User: The target is a B12-binding domain-containing protein from the Terrabacteria group.

Target sequence: MNHENIYDHFLTYLKKEDKKQSVLFALSLLEEEKLSIEDLYKHILAPSLIFFECDVNDEDICIWKEHTRTSIIRTIIEAVYPYIVKRLEKIKPIGKKVVVLTPAFEYHEIGAIMVSHLMVLQGFDATYIGANTPKQDIISALRAYHPDYIALSVTNPYNIVVTQQICDEIKKFFPEIKIILGGQAFNDQAALSSVKYDYLLSDFDAIKQFADEVSV

Starting minibinder: MTFEEALEEFKEKFREYLKKKGLASERVLEDWYNRGLYHLFENGFDLTEDDMEYVWEEIEEIWEDNNQ

Every structure and outcome here comes from computation, not measurement.

What does L37I/L47R do to the binder?

Advisor: This mutant is predicted to weaken binding greatly. The binder's Leu37, in helix 2, rests against target Val161, which Leu47 grazes from a loop. After the substitutions, no reliable binding pose emerges. Reshaping one greasy side chain or putting a charge beside the valine could each be responsible, so the starting design stays.

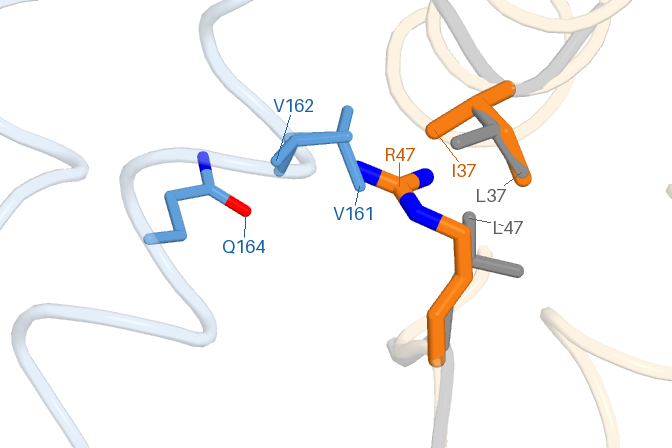
L37I/L47R overlaid on the earlier pose near target Val161, Val162 and Gln164, with old side chains gray, new ones orange and target residues blue. Dashes in these pictures mark polar contacts in a single prediction; the description keeps to bonds found in a majority of the models.

User: What about F41Y?

Advisor: It is predicted to destabilize the complex and is not kept. Phe41, in binder helix 2, touches target Val161 and Ser194, while tyrosine retains only Val161. The added hydroxyl may be awkward to accommodate, shifting the ring away from the serine.

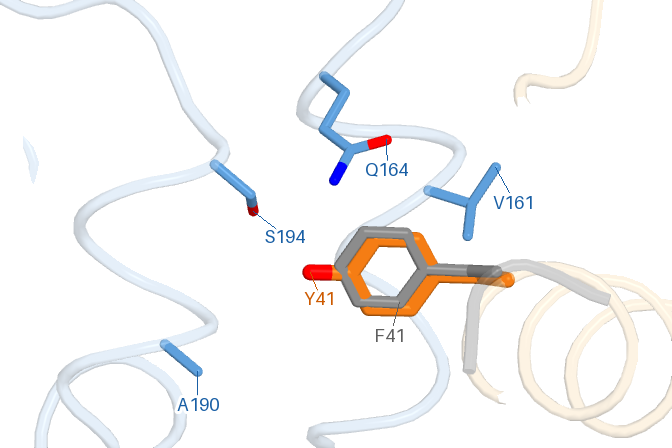
F41Y with target Val161, Gln164, Ala190 and Ser194.

User: How does L37K fare?

Advisor: Predicted binding weakens sharply. The binder's leucine lies against target Val161, but with lysine the chains have no dependable arrangement. A valine offers nothing to offset the cost of burying a charge, which probably explains the loss. Leu37 stays.

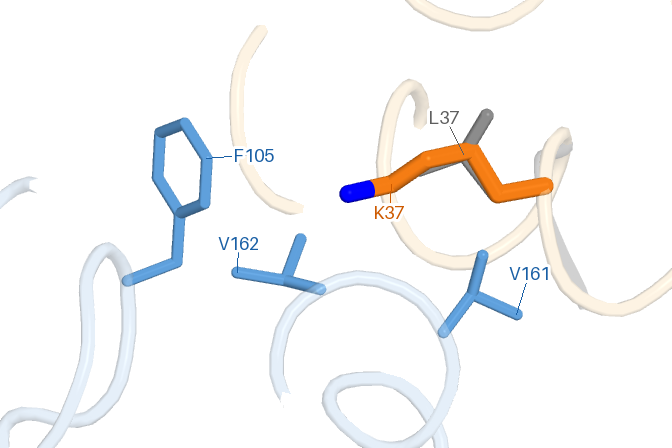
L37K superimposed on the earlier pose, beside target Phe105, Val161 and Val162.

User: And E26Y?

Advisor: This substitution is predicted to strengthen binding, and the mutant becomes the best design so far. Neither glutamate nor tyrosine at this helix 2 position makes lasting contact with the target, so the contacts do not explain the gain.

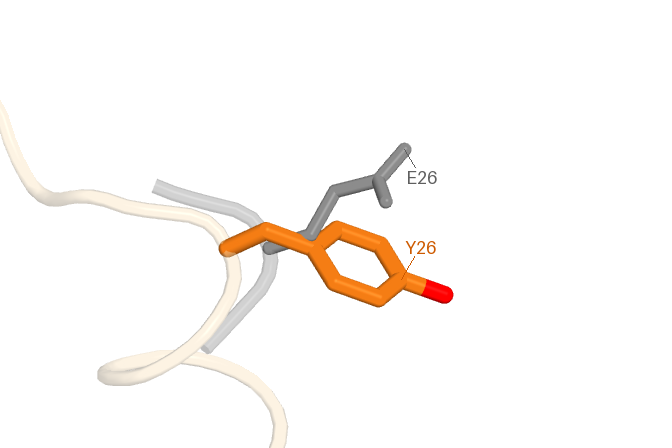
E26Y, with no target residue near enough to be drawn.

User: What does L37K do with Tyr26 in place?

Advisor: Again it is predicted to destabilize the complex severely. Without the binder's leucine against target Val161, the model cannot place the binder with confidence. Tyr26 does not compensate, and the lysine is dropped.

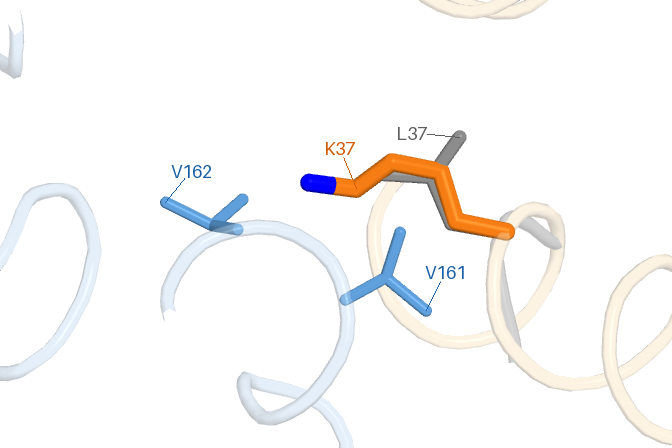
L37K overlaid on the earlier pose, near target Val161 and Val162.

User: What happens with L37A/L47A?

Advisor: The pair is predicted to weaken binding substantially and is discarded. The binder's Leu37 meets target Val161 and Leu47 just brushes it, whereas the alanine mutant has no well-defined pose. Alanine is nonpolar but short, so greasy character alone seems insufficient, though the two substitutions cannot be judged separately.

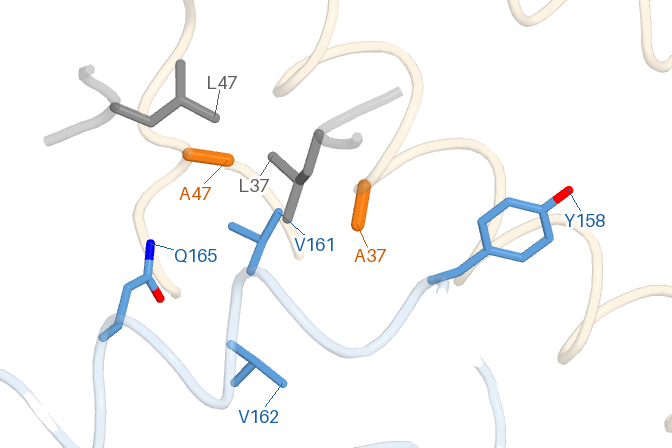
L37A/L47A with target Tyr158, Val161, Val162 and Gln165.

User: And L47M?

Advisor: Predicted binding is essentially unchanged. Where the binder's leucine only skims target Val161, the flexible methionine settles against it, and a backbone hydrogen bond forms with target Gln165. The added contacts bring no clear benefit, so the best design so far keeps Leu47.

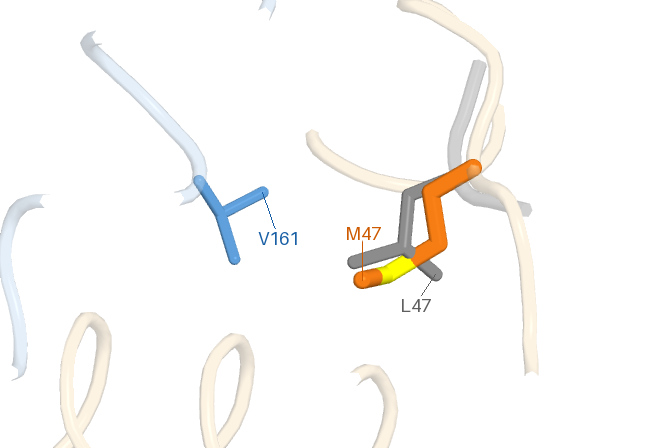
L47M beside target Val161.

User: How about N34I?

Advisor: It is predicted to stabilize the complex greatly, making this the best design so far. In binder helix 2, asparagine and isoleucine both lie against target Phe105 and Tyr158. Since the partners are the same, the gain plausibly comes from isoleucine's shape fitting these aromatic rings better than the amide does.

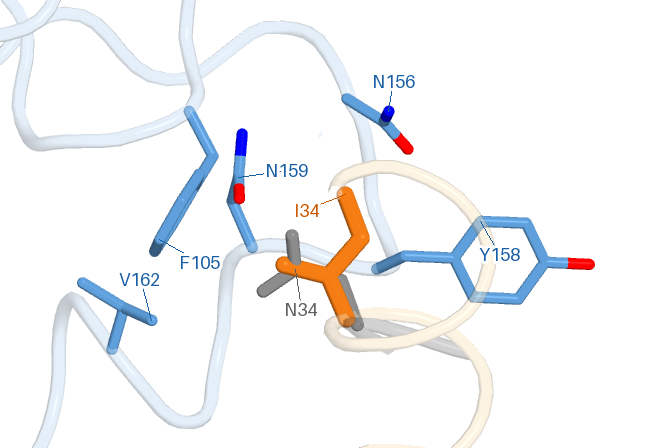
N34I among target Phe105, Asn156, Tyr158, Asn159 and Val162.

User: What does F10H/F41W do?

Advisor: Together they are predicted to strengthen binding, and both pass into the best design so far. The binder's Trp41 keeps phenylalanine's contacts with target Val161 and Ser194, and its broader ring also reaches Ala190 and Ala191. Position 10, in binder helix 1, has no persistent target contact before or after. The extra packing is a plausible cause, but neither substitution is tested alone.

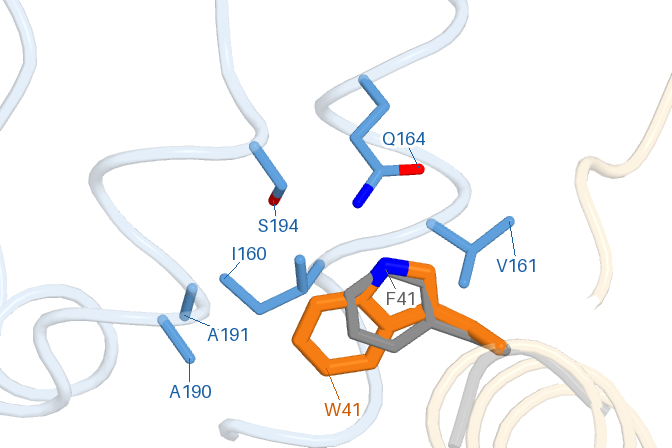
F41W with target Ile160, Val161, Gln164, Ala190, Ala191 and Ser194.

User: What about E30Y/R35L?

Advisor: This mutant is predicted to weaken binding markedly and is set aside. In binder helix 2, Glu30 touches target Phe105 and hydrogen-bonds to target Tyr107, while Arg35 both lies against and hydrogen-bonds to target Tyr158. The new side chains preserve the packing but lose the hydrogen bonds. That suggests the polar contacts matter, without showing which matters more.

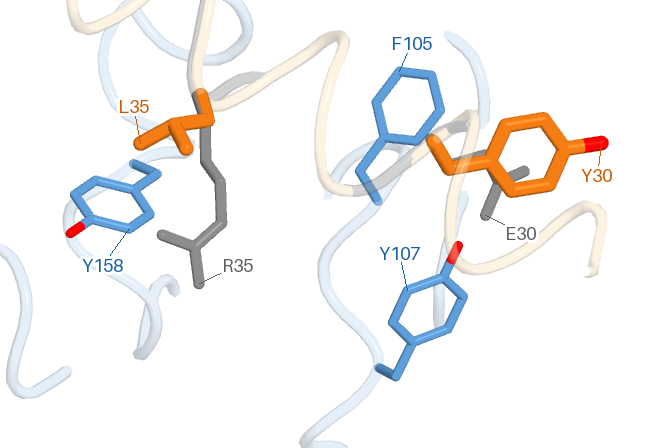
E30Y/R35L with target Phe105, Tyr107 and Tyr158.

User: And L37H/E49L?

Advisor: They are predicted to destabilize the complex heavily, so neither is kept. The binder's Leu37 contacts target Val161, and Glu49, in helix 3, forms a salt bridge with target Lys135 while sitting near the like-charged target Glu169. The mutant yields no trustworthy pose. Any relief from repulsion may be outweighed by losing the salt bridge, by placing a polar ring against the valine, or by both.

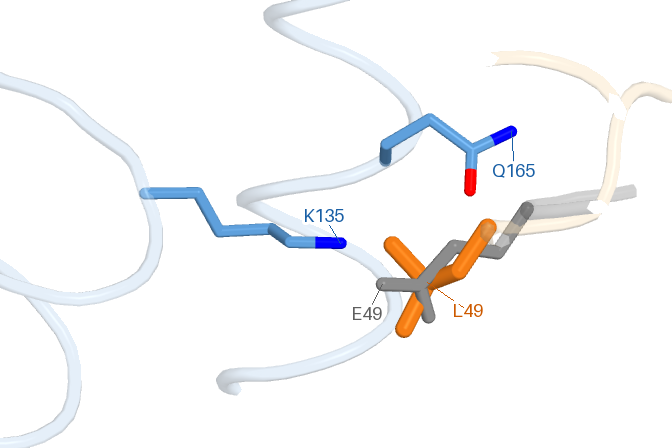
E49L near target Lys135 and Gln165.

User: How does E30V/M52K turn out?

Advisor: Binding is predicted to weaken drastically, and the pair is dropped. The binder's Glu30 engages target Phe105 and Tyr107, and Met52, in helix 3, lies across target Val161, Val162 and Gln165. With both replaced, the binder's placement becomes uncertain. Valine cannot make glutamate's hydrogen bond, and lysine brings charge to a largely greasy patch, so either could be the cause.

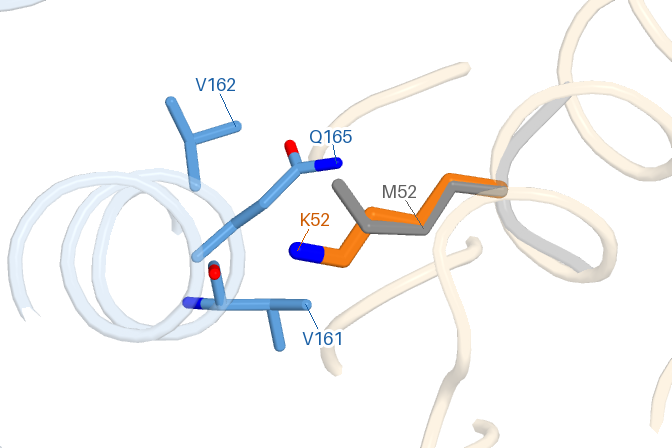
M52K superimposed on the earlier pose, near target Val161, Val162 and Gln165.

User: What is the effect of R27V?

Advisor: This single substitution is predicted to destabilize the complex severely. Arg27, in binder helix 2, leans on target Tyr107, and with valine no convincing pose is found. Arginine's long chain and flat, charged tip suit an aromatic ring, which valine may be too short to reach. Arg27 is retained.

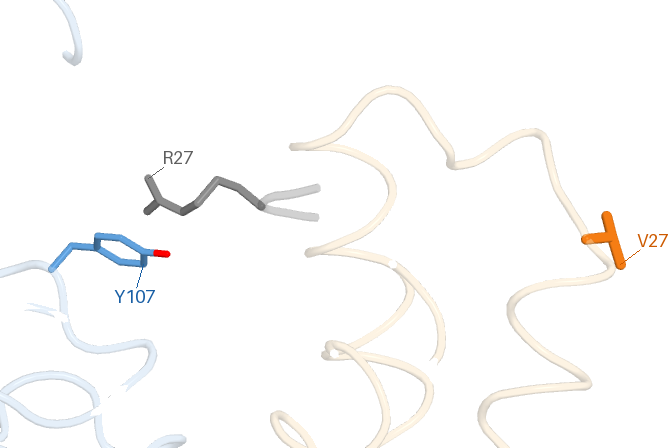
R27V overlaid on the earlier pose, beside target Tyr107.

User: What about I34L?

Advisor: It is predicted to weaken binding greatly, so Ile34 stays. Leucine still meets target Phe105 and Tyr158, but the binder's Arg35 loses its hydrogen bond to Tyr158, and its Trp41 loses touch with target Ala190 and Ala191. Leucine is about as greasy as isoleucine but branches farther from the backbone, which may nudge the whole helix.

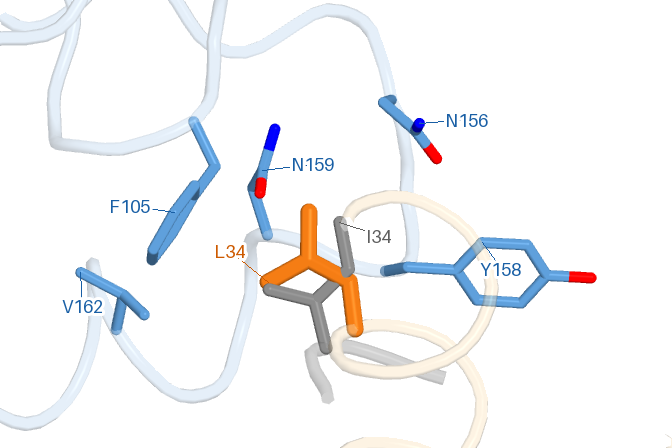
I34L among target Phe105, Asn156, Tyr158, Asn159 and Val162.

User: And R35L/L47F?

Advisor: A large loss of stability is predicted for the complex, and neither substitution carries forward. In the best design so far, Arg35 touches and hydrogen-bonds to target Tyr158, and Leu47 now sits against target Val161. The mutant's binding geometry is unresolved. Leucine cannot supply that hydrogen bond and phenylalanine may crowd the valine, but their effects are not separated.

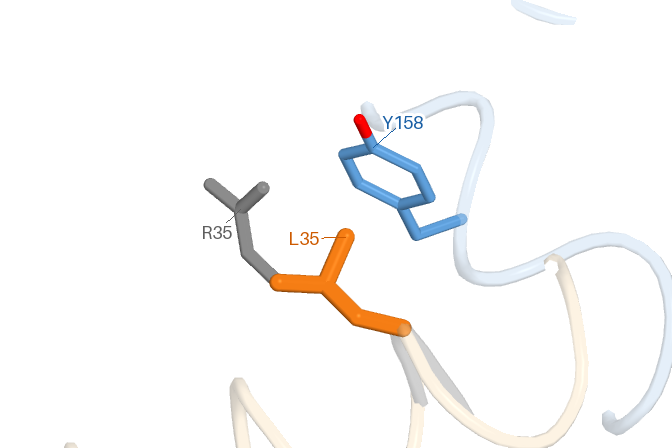
R35L placed on the earlier pose, next to target Tyr158.

User: What does I34T do?

Advisor: Predicted binding stays about level, and Ile34 remains. Threonine keeps the contacts with target Phe105 and Tyr158, although the binder's Arg35 loses its hydrogen bond to Tyr158, so that bond appears dispensable here. Threonine and isoleucine both branch at the beta carbon, unlike asparagine and leucine. This suggests that shape counts for more than greasiness at position 34.

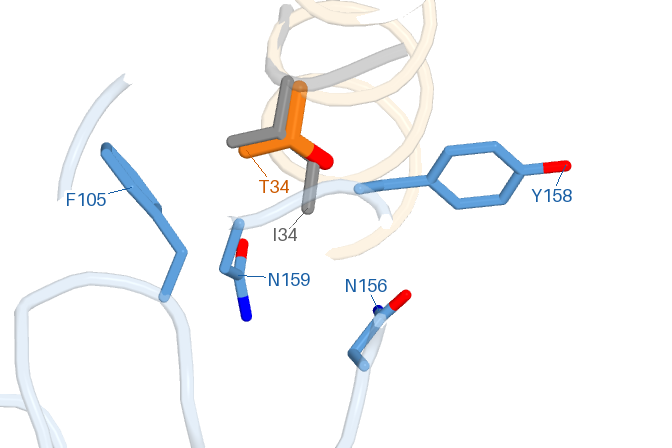
I34T among target Phe105, Asn156, Tyr158 and Asn159.

User: Which design is best overall?

Advisor: The one carrying F10H/E26Y/N34I/F41W. It has a confidently modelled interface and is predicted to bind far more strongly than the starting design.

Final sequence: MTFEEALEEHKEKFREYLKKKGLASYRVLEDWYIRGLYHLWENGFDLTEDDMEYVWEEIEEIWEDNNQ

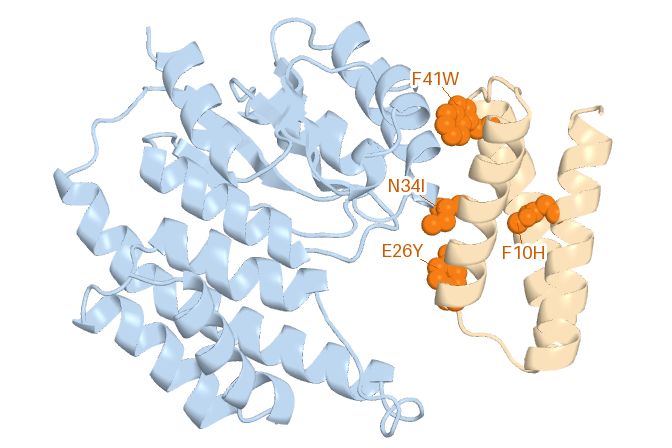
The final complex, with the target pale blue, the binder pale orange and side chains that differ from the start as orange spheres.

User: What does this target want from a binder?

Advisor: The predictions favor a helix lying along the target's aromatic residues, with nonpolar side chains gathered around target Val161.

On the aromatic side, they favor a beta-branched residue, isoleucine or threonine, at binder position 34 against target Phe105 and Tyr158, and the long Arg27 against target Tyr107. The binder's Glu30 and Arg35 are worth keeping, though they are only replaced in paired substitutions. Its Tyr33 and Tyr38 add packing but are untested.

Around target Val161, the predictions favor leucine at binder position 37 and accept leucine or methionine at 47. Tryptophan at 41 extends to target Ala190 and Ala191, although its gain comes together with His10. The binder's Met52 on the valines and Glu49 opposite target Lys135 also seem worth preserving, again on paired evidence. Tyr26 helps for reasons the contacts do not reveal.

The predictions disfavor lysine at binder position 37, tyrosine at 41, leucine or asparagine at 34 and valine at 27. More tentatively, they argue against putting charge near target Val161 or trading the binder's polar contacts for greasy ones.